# Side-chain replacements in a minibinder against an immunoglobulin V-set protein

Target, an immunoglobulin V-set domain-containing protein from Catarrhini: MGPLSAPPCTQRITWKGLLLTASLLNFWNLPTTAQVTIEALPPKVSEGKDVLLLVHNLPQNLAGYIWYKGQLMDLYHYITSYVVDGQINIYGPAYTGRETVYSNASLLIQNVTREDAGSYTLHIIKRGDRTRGVTGYFTFNLYPPPGIGRLPLLNPI

Starting binder, 77 residues: SLRKMADIREIVRLMRAHGLKDTSEIVDILETFSEKQVANALKILRKIFKEMDKKGEKDPKIIMEVLRFILAAVRAM

This is the structural model for those sequences.
Amino acid sequence: MGPLSAPPCTQRITWKGLLLTASLLNFWNLPTTAQVTIEALPPKVSEGKDVLLLVHNLPQNLAGYIWYKGQLMDLYHYITSYVVDGQINIYGPAYTGRETVYSNASLLIQNVTREDAGSYTLHIIKRGDRTRGVTGYFTFNLYPPPGIGRLPLLNPI
Amino acid sequence: SLRKMADIREIVRLMRAHGLKDTSEIVDILETFSEKQVANALKILRKIFKEMDKKGEKDPKIIMEVLRFILAAVRAM
Repeated sequence: MGPLSAPPCTQRITWKGLLLTASLLNFWNLPTTAQVTIEALPPKVSEGKDVLLLVHNLPQNLAGYIWYKGQLMDLYHYITSYVVDGQINIYGPAYTGRETVYSNASLLIQNVTREDAGSYTLHIIKRGDRTRGVTGYFTFNLYPPPGIGRLPLLNPI
Repeated sequence: SLRKMADIREIVRLMRAHGLKDTSEIVDILETFSEKQVANALKILRKIFKEMDKKGEKDPKIIMEVLRFILAAVRAM
């Protein structure tokens, strides 16, 4: 092992660390299909503020992306989409004018309302194989949670 | 059904009005769709062709990729 990976020195460890990291990332991805993950920025979303639904692990060679409000992919919940070829946005019936989709599939929602909270579905369409898209799901809630009828707790006994 | 075939004919008319000569790929896909799926596709495609007219988009390759994208989306609905 002495002449193999070079002794512990900055350059030699760095290259092996990169290879090990890449192998571990491939390991974590291999047993799962091409799954996307979504996070909210900021993580705690307030009414009247903006939120970015940031997409990770976006597959390559995609035709485009569609965002839906809720867990069902149907016409009434279709918000917006992006077609890579031609760089075309297509807006659906659930589009409020406050949503922007980016080329990395991330969705910006400006001036968040109570109705914007809840579930979202991202459907990613691959070129050539229209039956095997990738779907991501995400849910956010408002912080602080909106009150029911905005009644304060008057007596916590 | 008669409604499904009428909607397919209208989609073909829109395609040809926008310079797409070979409609067979799209028709083959639409024939696999339910009546509801074809109706949904037609609704979306009417809006898209109106926006393409405003934008002046004439490239048949781009138009075909948009059509393929929408049909894939509608199939998943």

The site is a largely hydrophobic face of the target, with I66, V83, I88, I90 and I125 on strands and L75 on a helix. Charged target residues, including D85, R127 and R130, lie alongside. The binder approaches with helix 3 (N40, I44, I48), helix 4 (I62, E65, R68, F69, I70, A72, A73) and the terminal loop residue M77.

All structures and binding effects here are computed predictions, so experiments might give different answers. Each variant is made from the best design so far, called the current lead, and compared with it. Residues belong to the binder unless marked as the target's.

## 1. R68->V + M77->Q

Problem: What follows from R68->V + M77->Q, in helix 4 and the terminal loop?

Solution: The variant scores far below the starting design. R68 originally rests against target R130, and M77 nestles among target Y68, M73, D74 and L75. The variant has no reliable placement, so its contacts are unknown. Putting a polar amide in methionine's partly hydrophobic niche may contribute.

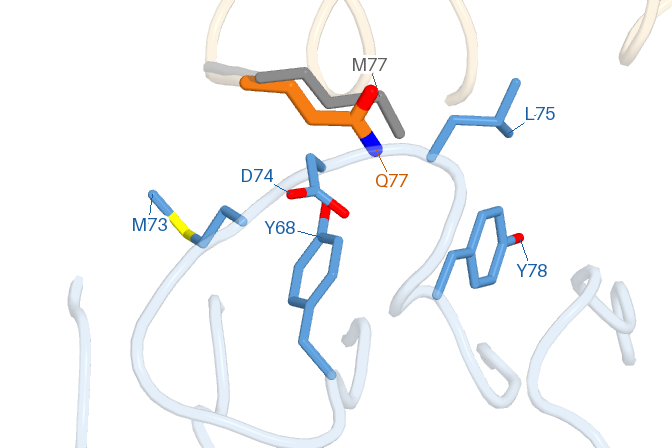
M77->Q overlaid on the earlier pose, with the old side chain gray, the new one orange and target Y68, M73, D74, L75 and Y78 blue. Here and below, any dashes link polar atoms that lie close in one sampled model; a bond that most other predictions lack is treated as absent in the text.

## 2. E65->S + R68->L

Problem: How does removing two charges from helix 4 with E65->S + R68->L affect the design?

Solution: The pair is predicted to be strongly deleterious. Beforehand, E65 forms a salt bridge with target R127 while lying near the like-charged target D85, and R68 meets target R130. Afterward, the binding geometry is uncertain, and neither replacement can be blamed alone.

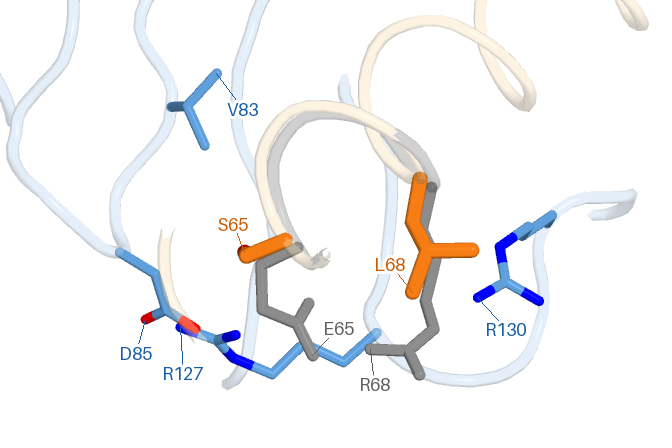
E65->S + R68->L overlaid on the earlier pose, beside target V83, D85, R127 and R130.

## 3. V66->W + M77->R

Problem: What do the larger side chains of V66->W + M77->R do?

Solution: They come out far behind in the prediction, with no dependable bound arrangement. V66 in helix 4 only grazes target V83, I88 and I90. Tryptophan might overfill that space, or arginine's charge might suit the M77 niche poorly.

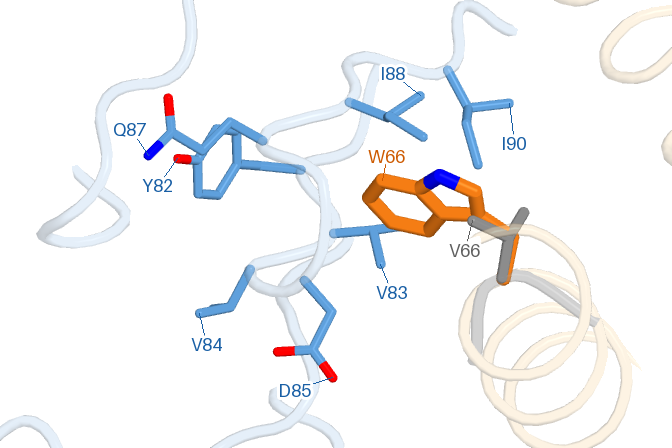
V66->W overlaid on the earlier pose, near target V83, I88 and I90.

## 4. K43->Y + K55->R

Problem: How does helix 3 respond to K43->Y + K55->R?

Solution: The variant is predicted to be beneficial and becomes the current lead. Where K43 hardly reaches target L75, Y43 lies against target L75 and P93, nonpolar partners suited to an aromatic ring. K55 skims target G86, Q87 and I88, whereas R55 settles onto that isoleucine.

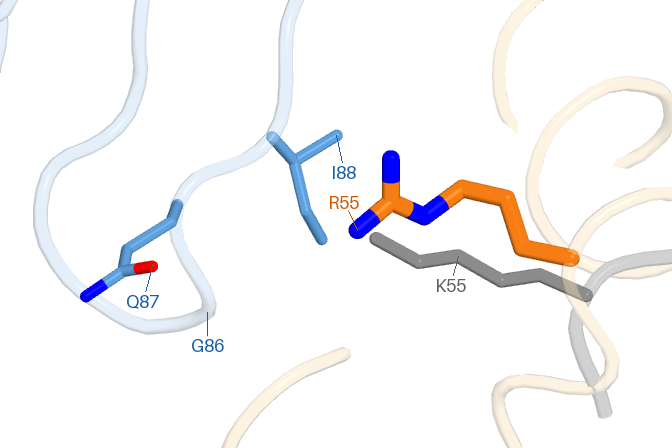
K55->R beside target G86, Q87 and I88.

## 5. R55->K

Problem: What happens when R55->K restores lysine while Y43 stays?

Solution: The reversal is predicted to be neutral, although the contact with target I88 loosens. This points to Y43 as the main source of the preceding gain. The current lead keeps R55.

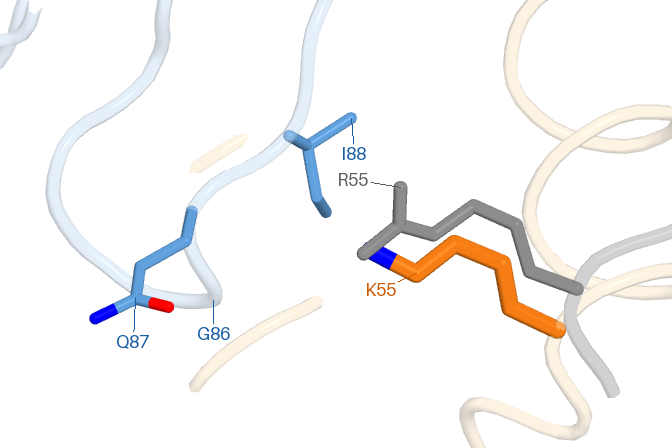
R55->K beside target G86, Q87 and I88.

## 6. K47->I + I70->V

Problem: Where does K47->I + I70->V, spanning helices 3 and 4, rank?

Solution: It scores about level with the current lead and is not kept. K47 brushes target Y91, and I47 remains only lightly engaged with target I90 and Y91. The shorter V70 gives up its hold on target I90, while E65 gains a salt bridge with target R127.

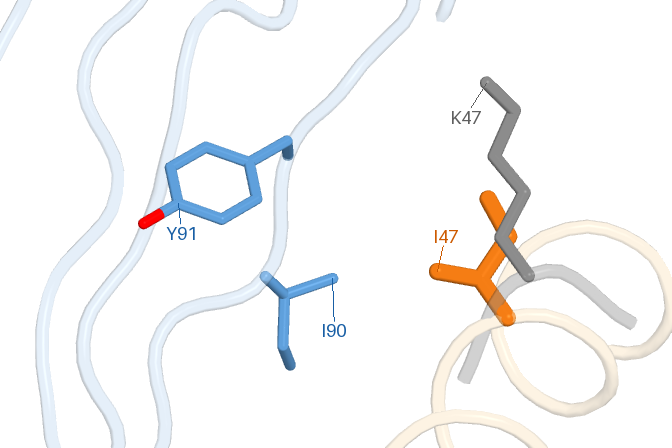
K47->I near target I90 and Y91.

## 7. A73->Q

Problem: What is the effect of A73->Q in helix 4?

Solution: This variant comes out ahead in the prediction and becomes the current lead. Both side chains contact target I66, but glutamine reaches farther and carries an amide, which may fit this partly polar surface better. Elsewhere, I48 gains contact with target I88 and V66 eases away from target V83, so the mechanism is unclear.

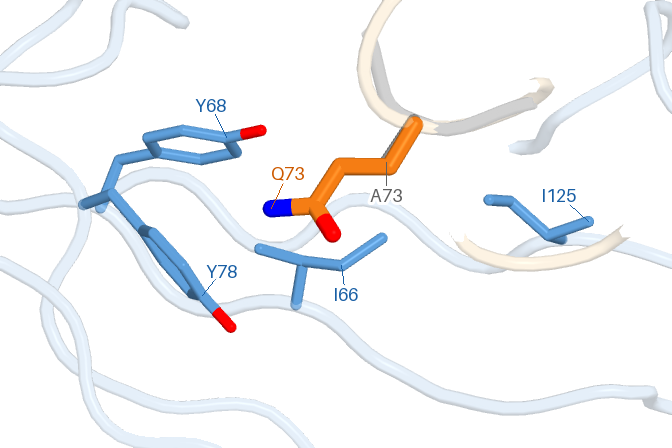
A73->Q among target I66, Y68, Y78 and I125.

## 8. N40->Q + Y43->D

Problem: How does N40->Q + Y43->D fare in helix 3?

Solution: It is predicted to be very harmful. N40 and Y43 both lean on target L75, but Q40 makes no lasting contact, and D43 scarcely reaches that leucine and loses target P93. M77 also leaves target L75. Uncovering this hydrophobic patch and placing a charge nearby probably outweighs new hydrogen bonds from Q73 to target Y68 and from the A76 backbone to target R132.

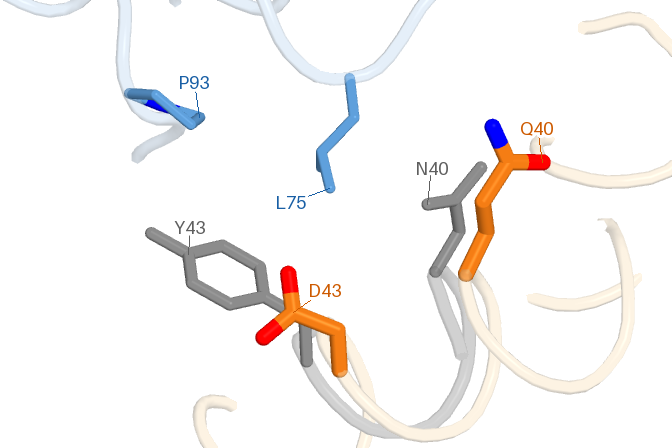
N40->Q + Y43->D beside target L75 and P93.

## 9. R55->K

Problem: With Q73 present, what does R55->K do?

Solution: The replacement is predicted to be harmless, and the current lead stands. Both side chains donate hydrogen bonds to the backbone of target G86 and Q87, which may explain the tolerance. Lysine loses the packing against target I88, while other contacts shift in both directions.

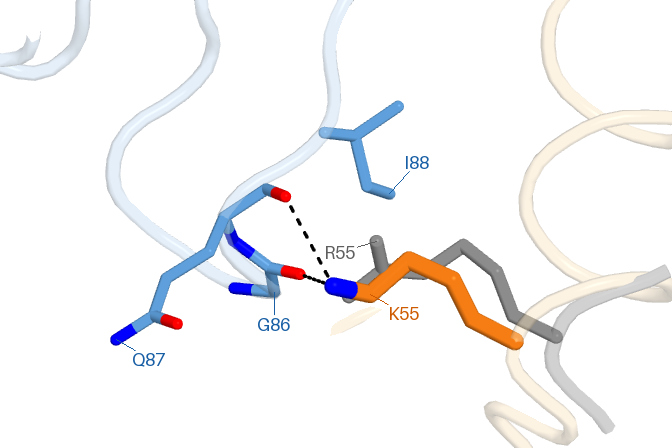
R55->K next to target G86, Q87 and I88.

## 10. V66->N + R68->D

Problem: What comes of V66->N + R68->D, which puts an amide and an acid on helix 4?

Solution: The predicted effect is neutral, so neither is carried forward. Unlike the loosely engaged valine, N66 presses on target V83 and hydrogen-bonds to the backbone of target D85. R68 has no stable partner in the current lead, whereas D68 forms a salt bridge with target R130. These polar bonds may only repay the cost of shedding water.

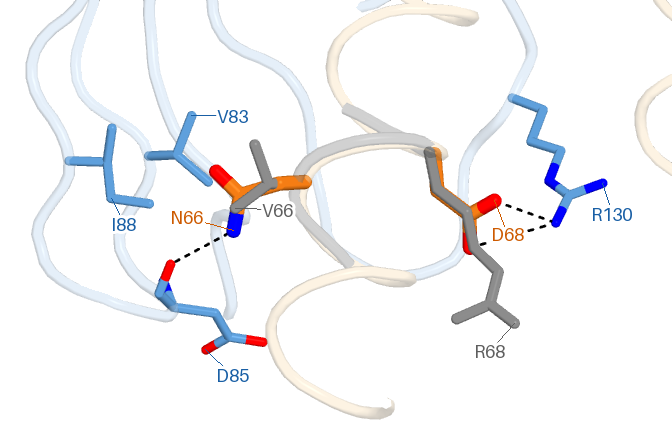
V66->N + R68->D with target V83, D85, I88 and R130.

## 11. A72->R + R75->L

Problem: How does A72->R + R75->L in helix 4 compare with the current lead?

Solution: The two designs score about alike, and the current lead stays. R72 preserves alanine's contact with target I125 and adds hydrogen bonds to the backbone of target K126, D129 and T131. Position 75 has no consistent partner either way. Lost contacts, between I48 and target I88 and between F69 and target S81, may offset the additions.

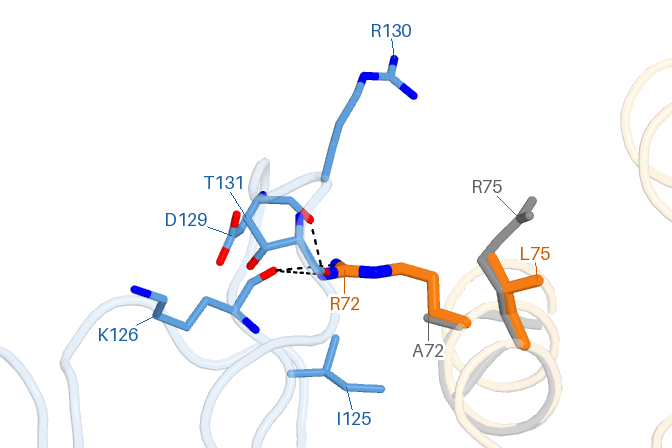
A72->R + R75->L with target I125, K126, D129, R130 and T131.

## 12. R55->K + E65->K

Problem: What results from placing a lysine on each contacting helix with R55->K + E65->K?

Solution: The variant is predicted to be neutral and is set aside. K55 retains the hydrogen bond to the backbone of target Q87 but loses the one to target G86. K65 stays against target D85 without glutamate's repulsion. Any benefit may be cancelled as F69 loses target S81 and I70 loses target I90.

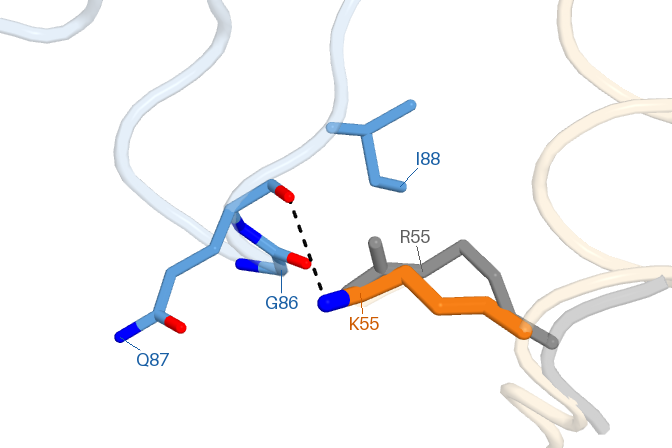
R55->K alongside target G86, Q87 and I88.

## 13. K47->Q + M77->Q

Problem: How do the two glutamines of K47->Q + M77->Q perform?

Solution: They score below the current lead. Position 47 only brushes target Y91 before and after. Q77 keeps target M73 and D74 but loses methionine's contact with target L75, and I48 parts from target I88. Poorer hydrophobic packing at position 77 is a likely cause, though it is not isolated.

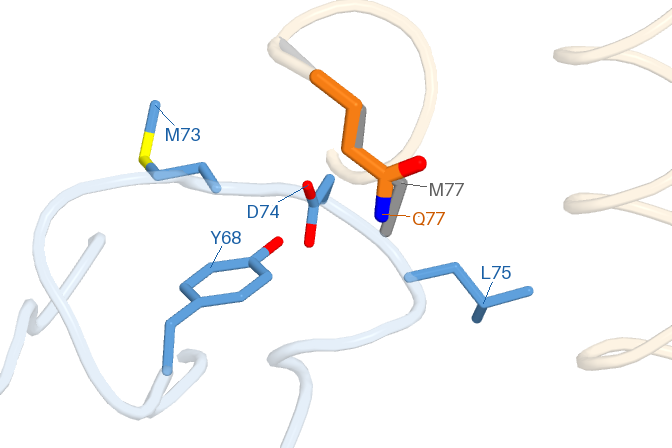
M77->Q among target Y68, M73, D74 and L75.

## 14. Y43->G + I48->Q

Problem: What does Y43->G + I48->Q do to the helix 3 interface?

Solution: The pair is predicted to be harmless, leaving the current lead in place. G43 gives up target L75 and P93, while Q48 keeps target I90 but loses target I88. Gains elsewhere, including a hydrogen bond from Q73 to target Y68, may compensate. The tyrosine ring appears dispensable in this combination.

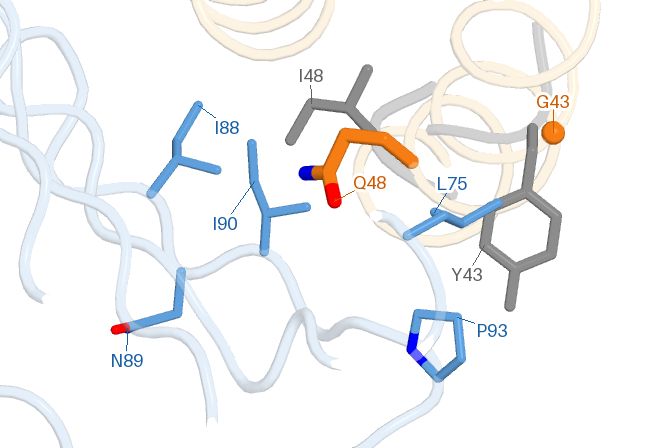
Y43->G + I48->Q with target L75, I88, N89, I90 and P93.

## 15. V66->S + R75->T

Problem: How does helix 4 take the small hydroxyl side chains of V66->S + R75->T?

Solution: The prediction is essentially unchanged, and neither is adopted. Like valine, S66 sits at the edge of contact with target V83, D85 and I88. Neither R75 nor T75 engages the target steadily, so there seems to be little to lose.

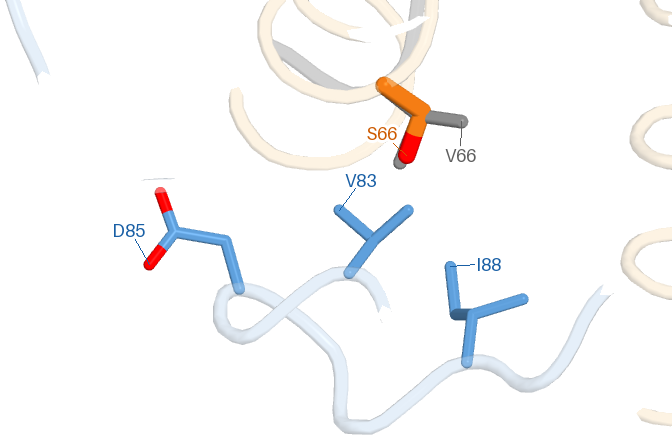
V66->S near target V83, D85 and I88.

## 16. N40->Y + Y43->D

Problem: What happens when N40->Y + Y43->D moves the tyrosine along helix 3?

Solution: The variant falls far behind in the prediction. Y40 maintains asparagine's contact with target L75, but D43 hardly meets that leucine and loses target P93. I48 also loses target I88. Since glycine is tolerated at position 43, an acid beside this nonpolar patch is a likelier cause than the missing ring, although both D43 variants also alter N40.

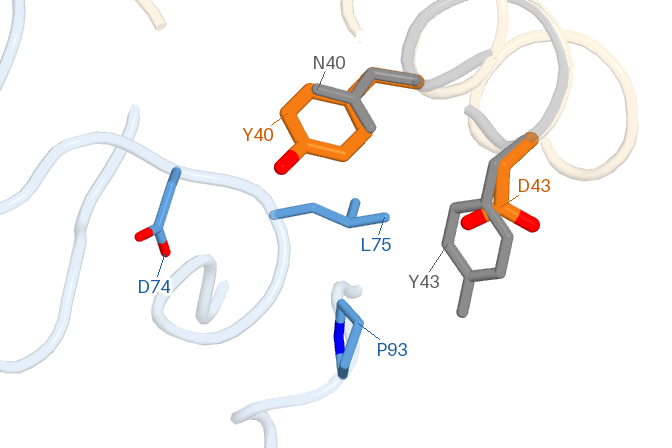
N40->Y + Y43->D beside target D74, L75 and P93.

## 17. I48->G + E65->S

Problem: What follows when I48->G + E65->S trims a side chain on each contacting helix?

Solution: This is predicted to be helpful, and the variant becomes the current lead. S65 replaces glutamate's repulsion from target D85 with a hydrogen bond. G48 largely surrenders target I88 and I90, yet E51 now meets target Y91, R55 target Q87, and V66 target V83. Smaller residues may let the helices settle differently, but the credit cannot be divided.

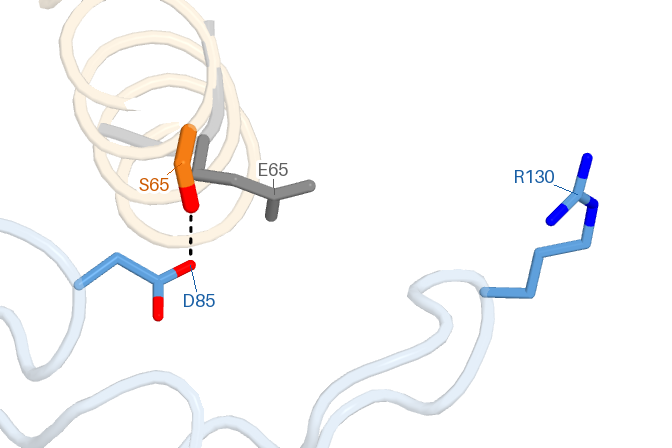
E65->S beside target D85 and R130.

## 18. E51->K

Problem: What does the charge reversal E51->K do in helix 3?

Solution: It is predicted to be neutral and is not retained. Both side chains lie against target I88 and Y91, suggesting that their length matters more than their charge. K51 adds contact with target N89, including a hydrogen bond to its backbone, while the A76 backbone loses its bond to target R132.

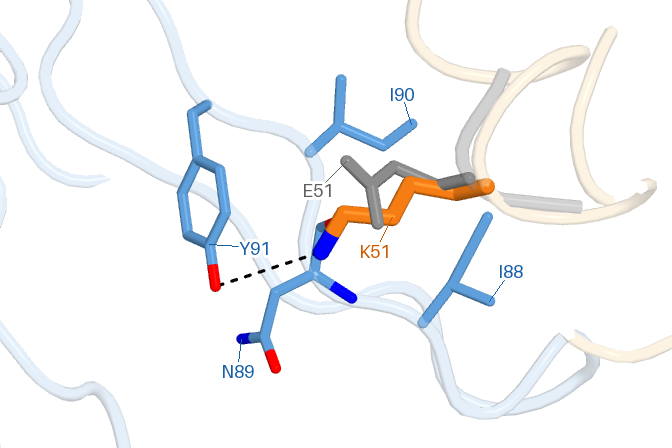
E51->K with target I88, N89, I90 and Y91.

## The resulting design

Variant 17 is the best overall and scores far above the start, with a confidently predicted interface. It carries K43->Y + I48->G + K55->R + E65->S + A73->Q.

Final binder: SLRKMADIREIVRLMRAHGLKDTSEIVDILETFSEKQVANALYILRKGFKEMDKRGEKDPKIIMSVLRFILAQVRAM

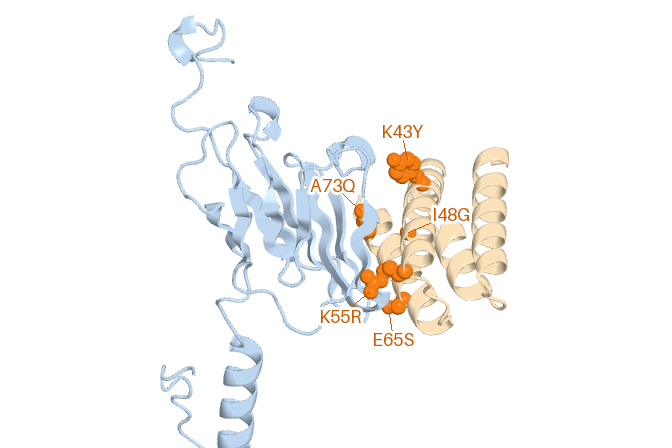
The whole final complex, with the target pale blue, the binder pale orange and side chains that differ from the start as orange spheres.

## What this target wants from a binder

The predictions favor a hydrophobic center bordered by hydrogen bonds. F69 spans target A63 through I66, S81, V83 and I125, and I44 meets target L75 and Y78, though neither position is varied. N40, Y43 and M77 also cover target L75. Tyrosine is preferred to lysine at position 43, and flexible, nonpolar methionine appears best among the residues tried at 77.

Around that center, the predictions favor glutamine at 73, which reaches target I66 and Y68 in the final complex. Position 55 accepts arginine or lysine as a donor to the target backbone. Serine at 65, bonded to target D85, is favored together with glycine at 48. Positions 47, 51, 72 and 75 tolerate change, and extra contacts alone do not ensure a better prediction.

The predictions argue against aspartate at 43, glutamine or arginine at 77, bulky tryptophan at 66, and valine or leucine at 68. Each of these appears only alongside another replacement, so the repeated results at 43 and 77, both beside target L75, give the best-explained warnings.